# Shaping an antibody interface against a Streptomycetaceae peptidase inhibitor

The starting design is an antibody Fv, a pair of heavy and light variable domains, set against a peptidase inhibitor from Streptomycetaceae.

Target sequence: MTTGFFGAALALAPAAQAGAASATGYDNCASGWICFYSEKDGGGQKCQWSGNSTDTRSQCSWMRAGTNTRSVYNHTGSRFHYYHGINYTNRIGSTTAGNRGNLAGTYTIGSLCAGSCPG

Starting design: VH: QVQLVQSGAEVKKPGASVKVSCKASGYISTYDKISWVRQAPGQGIEWMGWILPDGSLTNYAQKVQGRVTMTTDRSTSTAYMDLRSLRSDDTAVYYCARDENNEDRADSVSYALDVWGQGTTVTVSS VL: DVVMTQSPLSLPVTLGQPASISCRSSQSLLDPDGDSYLNWFQQRPGQSPRRLIYKASNRSSGVPDRFSGSGSGTDFTLKISRVEAEDVGFYYCMQDYETPYTFGGGTKVEIK

Predicted starting complex, target first:
Amino acid sequence: MTTGFFGAALALAPAAQAGAASATGYDNCASGWICFYSEKDGGGQKCQWSGNSTDTRSQCSWMRAGTNTRSVYNHTGSRFHYYHGINYTNRIGSTTAGNRGNLAGTYTIGSLCAGSCPG
Amino acid sequence: QVQLVQSGAEVKKPGASVKVSCKASGYISTYDKISWVRQAPGQGIEWMGWILPDGSLTNYAQKVQGRVTMTTDRSTSTAYMDLRSLRSDDTAVYYCARDENNEDRADSVSYALDVWGQGTTVTVSS
Amino acid sequence: DVVMTQSPLSLPVTLGQPASISCRSSQSLLDPDGDSYLNWFQQRPGQSPRRLIYKASNRSSGVPDRFSGSGSGTDFTLKISRVEAEDVGFYYCMQDYETPYTFGGGTKVEIK
Repeated sequence: MTTGFFGAALALAPAAQAGAASATGYDNCASGWICFYSEKDGGGQKCQWSGNSTDTRSQCSWMRAGTNTRSVYNHTGSRFHYYHGINYTNRIGSTTAGNRGNLAGTYTIGSLCAGSCPG
Repeated sequence: QVQLVQSGAEVKKPGASVKVSCKASGYISTYDKISWVRQAPGQGIEWMGWILPDGSLTNYAQKVQGRVTMTTDRSTSTAYMDLRSLRSDDTAVYYCARDENNEDRADSVSYALDVWGQGTTVTVSS
Repeated sequence: DVVMTQSPLSLPVTLGQPASISCRSSQSLLDPDGDSYLNWFQQRPGQSPRRLIYKASNRSSGVPDRFSGSGSGTDFTLKISRVEAEDVGFYYCMQDYETPYTFGGGTKVEIK
């Protein structure tokens, strides 16, 4: 398990990154990343991805802790869909490429899929 | 009211370049994308790409990839589209249009192309 | 790319009568929330396009209520309940589900 996980972890490490809390809004979301924030207006703690994730909670400590996601910046060229469950189950919504802003703040995220994705 | 005002008509020879400007006035969010589209005479509408207002990301249609550069000047609220190596089939009216970002609800459907510039006629002829 | 197909290409109508324009997409534009990423534009002679409808059925601000949009997924309709002289021009559907944004081929509405 650990040796196979190390091979998979190299692919996962570039796609997920927990960051320090942002007090200045979305400035810490570099081009090529979709960034999710624990507070409105790009505030609080950040987790980010450059591609699909079947289990965001394994990669993002505040999502794992049950913290609702409150804002997003999709700084990528693809629409991202996000889901309550792992493996693209129980779809919540999507953010189109290049958009940023607040979310409803009523849900936790368990997986992400870019582009053409399950409903 | 939001208005997009474009630069004037251009006549060019094949192989030249054209740079069209699009100045925004009114209630433009600094986070609204600017899209560029074109319409050849008597033809339908073709999307060329969009740019984020801070210039950090562009998205170009495949047909113009490699020949187009989109830029912004945030101090003047102006977007630019530079099309190089012009051909006669680039003759068209070029439009800029607002690709609105809803900062209140980013998990909602966005509202593309709600405000359009007046158009800039580019004629490419030998 | 998502291919958008409009019909009819030409639509001669009598003033005061209804008009209907069909648009089909090569893939579903449906968000599971029930919204579809489908827009309708009007282009009067010599003018820029103007958005009439977004999210398949929502009228843009300032658009008369004689214009309505319906449909979901892959099949969409723009209706004009009573055509007026100012409604002459071209009508285009457009998807903004994915880039590149793609337009239908257009429908010319004219008074006969």

Binder residues carry H: for the heavy chain or L: for the light chain, and are numbered sequentially along each. Residues without a prefix belong to the target, so H75 is a target histidine. All structures and binding outcomes here are computed, and none has been tested by experiment.

The heavy chain lies along the target's stretch from T95 to Y107, with CDR-H3 hydrogen bonding to its backbone and CDR-H2 also reaching H75 and T76. The light chain meets two loop arginines, R79 and R91.

## What do H:L52I, H:S56T and H:V109T do together?

Predicted binding is about unchanged, so the starting design stays. In CDR-H2, isoleucine rests on G98 as leucine did, while H:T56 keeps serine's hydrogen bond to H75 and adds a backbone bond to S31. Position H:109, in CDR-H3, has no steady target contact either way.

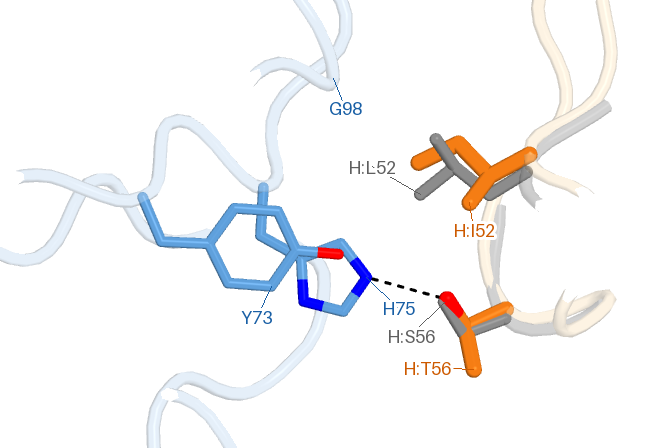
H:S56T and H:L52I near Y73, H75 and G98, with old side chains gray, new ones orange and target residues blue. Each close-up shows one of several predicted models, with close polar atoms joined by dashes; the text follows the consensus of the predictions, so the two can differ.

## How does H:L57I fare alongside L:Y37N?

The pair is predicted to weaken binding sharply and is dropped. H:L57 had packed against H75 and T76, while L:Y37, in CDR-L1, lay against R79 and hydrogen bonded to it. The variant has no reliably modelled pose. Losing the ring beside R79 could matter, but so could isoleucine's different branching.

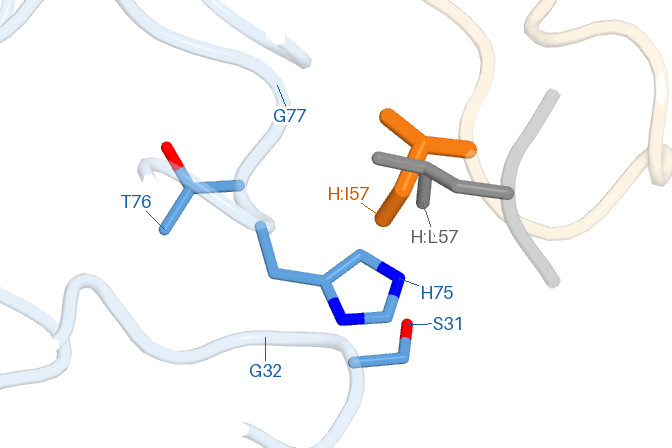
H:L57I beside S31, G32, H75, T76 and G77.

## What happens with H:S56K?

This variant is a poorer predicted binder than the starting design. The hydrogen bond to H75 disappears, leaving a backbone bond to S31. A long, flexible lysine seems less able than a short hydroxyl side chain to meet the histidine.

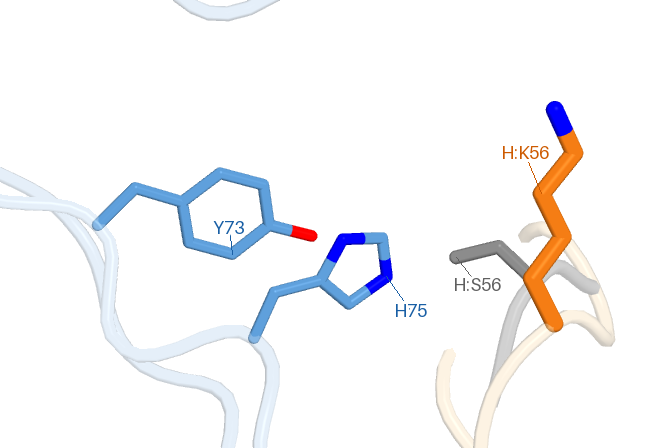
H:S56K near Y73 and H75.

## What comes of combining H:D107P, H:S108M and L:Y97F?

Together they are predicted to weaken binding greatly, and none is kept. H:D107 in CDR-H3 had packed against Y82 and L103 and hydrogen bonded to Y107 and the A104 backbone. H:S108 only grazed S94, and L:Y97 bonded to R79 through its backbone.

No dependable pose emerges. Proline removes a carboxylate and constrains the loop, which makes it a plausible cause, though its effect is not isolated.

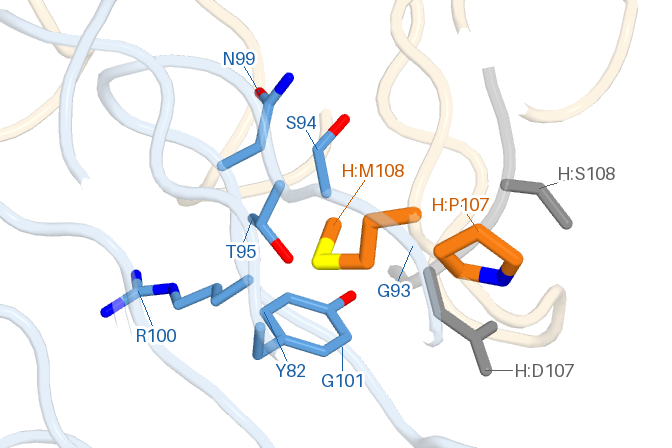
H:D107P and H:S108M with Y82, G93 to T95, and N99 to G101.

## What is the effect of H:L113F?

The result is a much poorer predicted binder, so the leucine stays. This CDR-H3 residue had no steady target contact, and the variant cannot be placed with confidence. Contacts do not explain the loss, but a bulkier ring might disturb the packing that supports the loop.

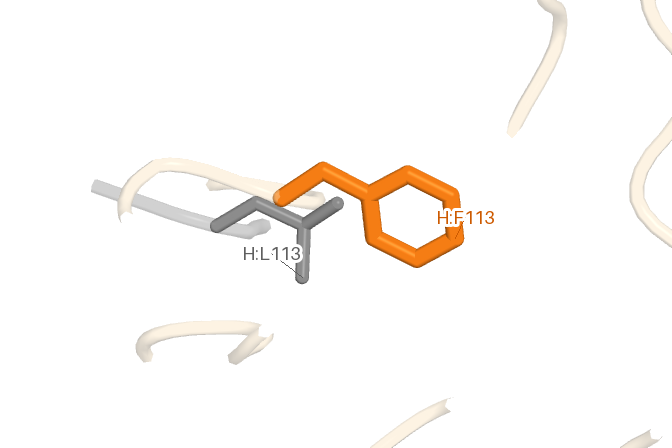
H:L113F, with no target residue close enough to be drawn.

## Where does L:Y37F lead?

It is predicted to strengthen binding and becomes the best design so far. Phenylalanine gives up the hydrogen bond to R79 but still packs against it, suggesting that the ring matters more than the hydroxyl.

Other contacts shift too. L:D31 loses its salt bridge to R91, the L:L30 backbone gains a bond to that arginine, L:P32 trades G119 for I92, and H:N101 packs against R100. The benefit may come partly from this resettling.

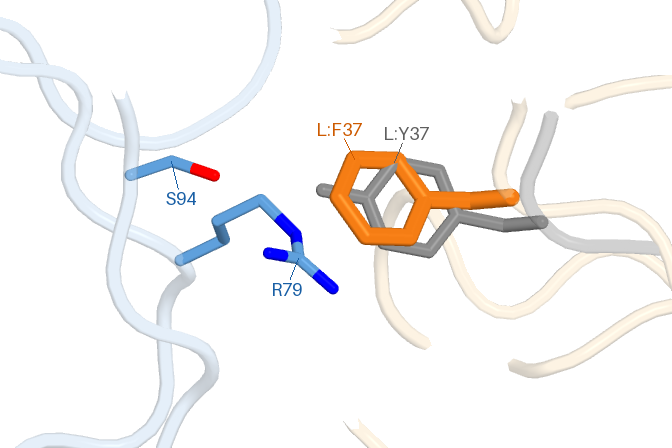
L:Y37F beside R79 and S94.

## How does the design respond to H:E103D?

The mutation is predicted to weaken binding relative to the L:Y37F design and is set aside. This CDR-H3 position keeps its backbone bond with N102 but loses its salt bridge to R100. Aspartate has the same charge with one carbon less, and apparently falls short.

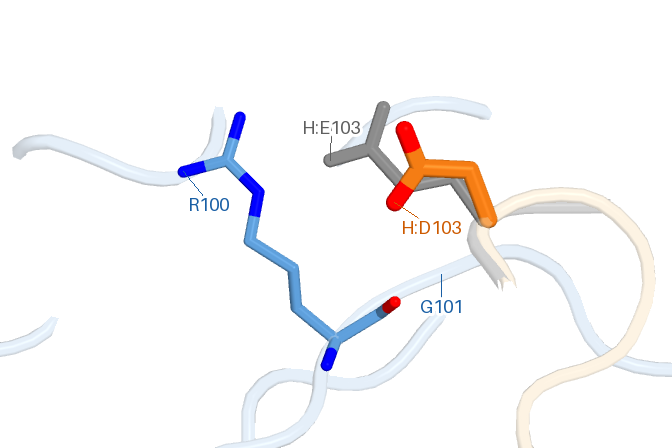
H:E103D next to R100 and G101.

## What does H:S56V do?

It makes a far poorer predicted binder, and serine is retained. Valine only brushes S31 and H75, and the L:L30 bond to R91 also goes. Valine is shaped much like the threonine that kept the H75 bond, so the missing hydroxyl is the likely problem.

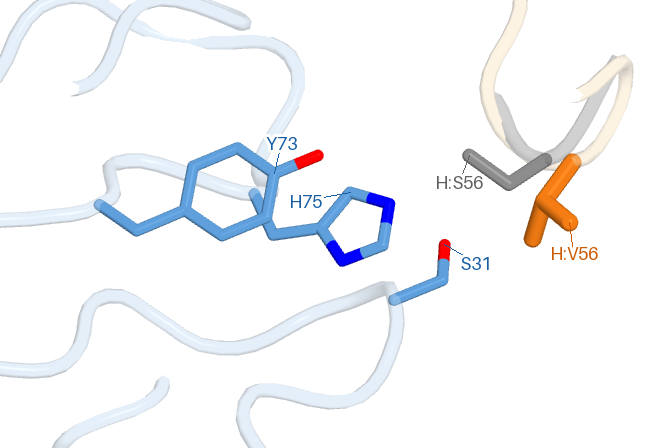
H:S56V among S31, Y73 and H75.

## What follows from H:K33N?

This change is predicted to weaken binding severely and is not kept. From CDR-H1, lysine had hydrogen bonded to both N99 and the A97 backbone. With asparagine, no trustworthy pose is found. It is polar too, but probably lacks the reach or charge to serve both partners.

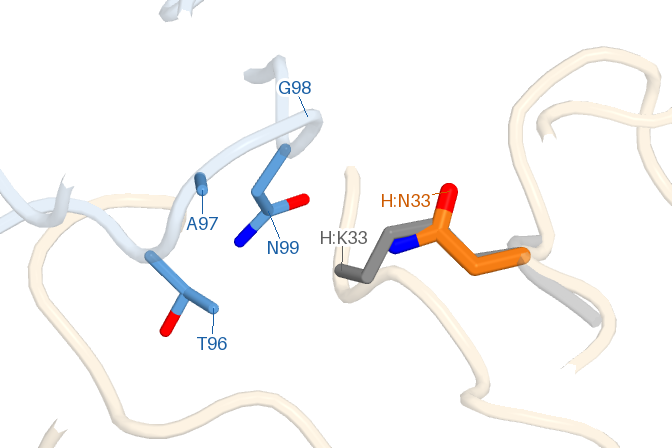
H:K33N facing T96, A97, G98 and N99.

## How do H:V109T, L:P32V and L:T99N work out?

The combination is a better predicted binder, and all three join L:Y37F in the best design so far. H:T109 still has no steady target contact, and L:V32 covers R91, I92 and G93 as proline did. In CDR-L3, L:N99 gives up threonine's bond to the G77 backbone, while its neighbour L:E98 gains one to the R79 backbone.

Small adjustments in the light-chain loops may be responsible, but no single mutation can be credited.

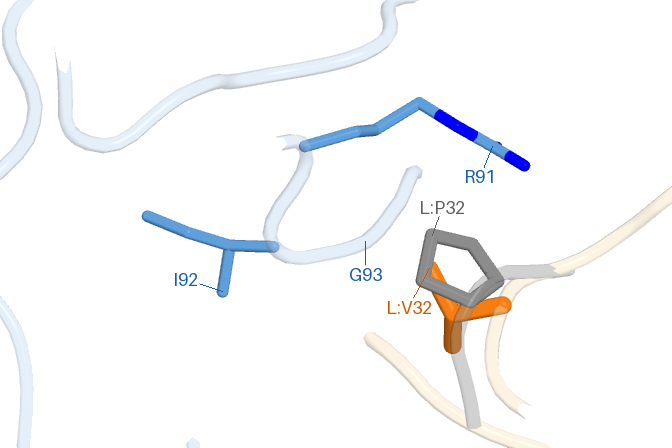
L:P32V against R91, I92 and G93.

## What about H:L52I with H:E100Y?

This pair is predicted to strengthen binding further, and both mutations are carried forward. Isoleucine keeps leucine's contact with G98, and H:K33 now packs there too. In CDR-H3, tyrosine makes only glancing contact with N99, as glutamate did.

Closer packing over the glycine may help, though the contacts explain little. H:L52I also appeared in a variant with no net effect, so it cannot be assumed to act alone.

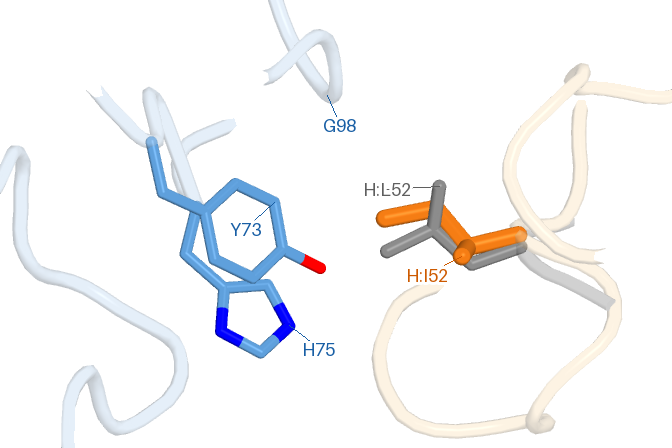
H:L52I near Y73, H75 and G98.

## What results from H:S56T plus H:D99N?

The variant is a poorer predicted binder than the best design so far and is discarded. Threonine holds the H75 bond, and H:99, in CDR-H3, has no steady target contact before or after. H:N101 even gains a bond to N99, and L:N99 one to the G77 backbone.

These contacts do not account for the decline. Since H:S56T was tolerated in another combination, the aspartate may have a role within the antibody, but that is not tested separately.

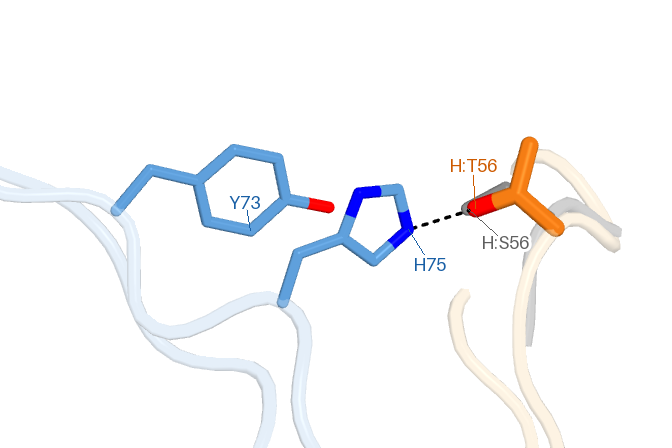
H:S56T beside Y73 and H75.

## What if H:I52L and L:F37Y restore two original residues?

The double reversal is predicted to weaken binding substantially and is not adopted. Leucine still meets G98, but H:K33 no longer packs there. Tyrosine hydrogen bonds to R79 and S94, and L:V32 gains contact with I92.

Extra hydrogen bonds evidently do not guarantee a better prediction. The result fits the earlier preference for phenylalanine, although either reversal could contribute.

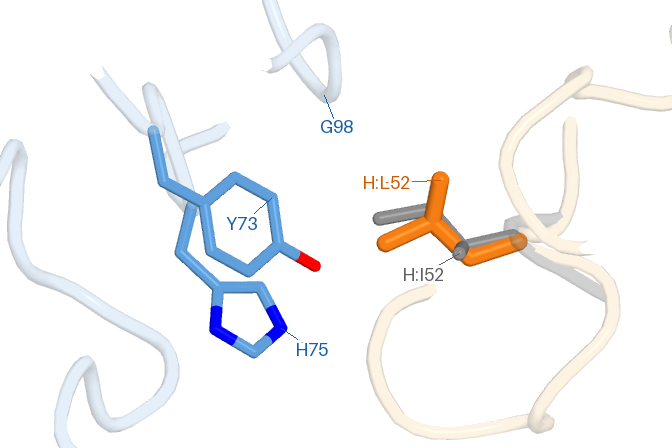
H:I52L near Y73, H75 and G98.

## How does the pairing of H:W50H and H:N101T turn out?

It yields a much poorer predicted binder, and neither mutation is kept. The CDR-H2 tryptophan had covered A97 and G98, whereas histidine scarcely reaches A97. Threonine loses asparagine's packing on N99 and its bond to the R100 backbone.

The H:E103 salt bridge, the L:L30 bond to R91 and an L:Y97 bond to H81 also vanish, while L:N99 gains a bond to G77. The two changes may jointly loosen the centre of the interface.

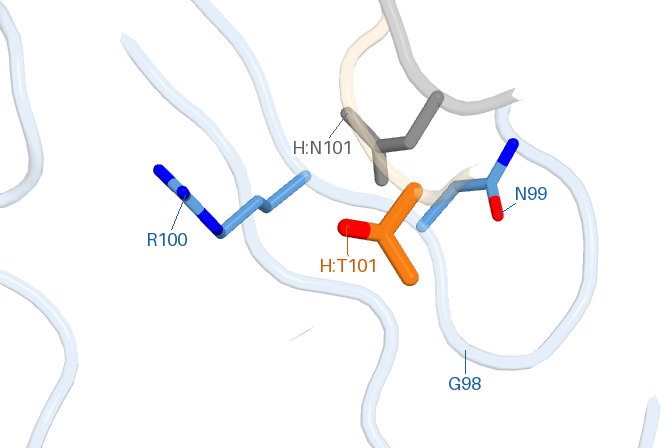
H:N101T beside G98, N99 and R100.

## Which design comes out ahead?

The best design overall carries H:L52I, H:E100Y, H:V109T, L:P32V, L:Y37F and L:T99N. It is a far better predicted binder than the starting design, with a confidently modelled interface.

Final design: VH: QVQLVQSGAEVKKPGASVKVSCKASGYISTYDKISWVRQAPGQGIEWMGWIIPDGSLTNYAQKVQGRVTMTTDRSTSTAYMDLRSLRSDDTAVYYCARDYNNEDRADSTSYALDVWGQGTTVTVSS VL: DVVMTQSPLSLPVTLGQPASISCRSSQSLLDVDGDSFLNWFQQRPGQSPRRLIYKASNRSSGVPDRFSGSGSGTDFTLKISRVEAEDVGFYYCMQDYENPYTFGGGTKVEIK

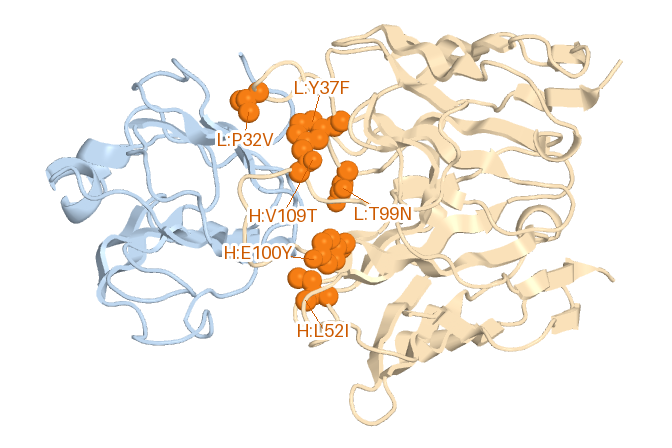
The whole final complex, with the target pale blue, the binder pale orange and side chains that differ from the start as orange spheres.

## What does this target want from a binder?

The predictions favor polar side chains of suitable reach: lysine at H:33 for A97 and N99, glutamate at H:103 for R100, and a small hydroxyl at H:56 for H75. Against R79, they favor the plain phenylalanine ring at L:37.

With less certainty, because these positions changed only in combination, they favor hydrophobic cover from H:W50 and H:I52 over A97 and G98, and from H:L57 over H75 and T76. The same caution applies to keeping H:N101 and H:D107, which hydrogen bond to the target's backbone.

The modelled outcomes argue against shortening H:K33 or H:E103, removing the hydroxyl at H:56, or placing phenylalanine at H:113, even though that position has no steady contact with the target.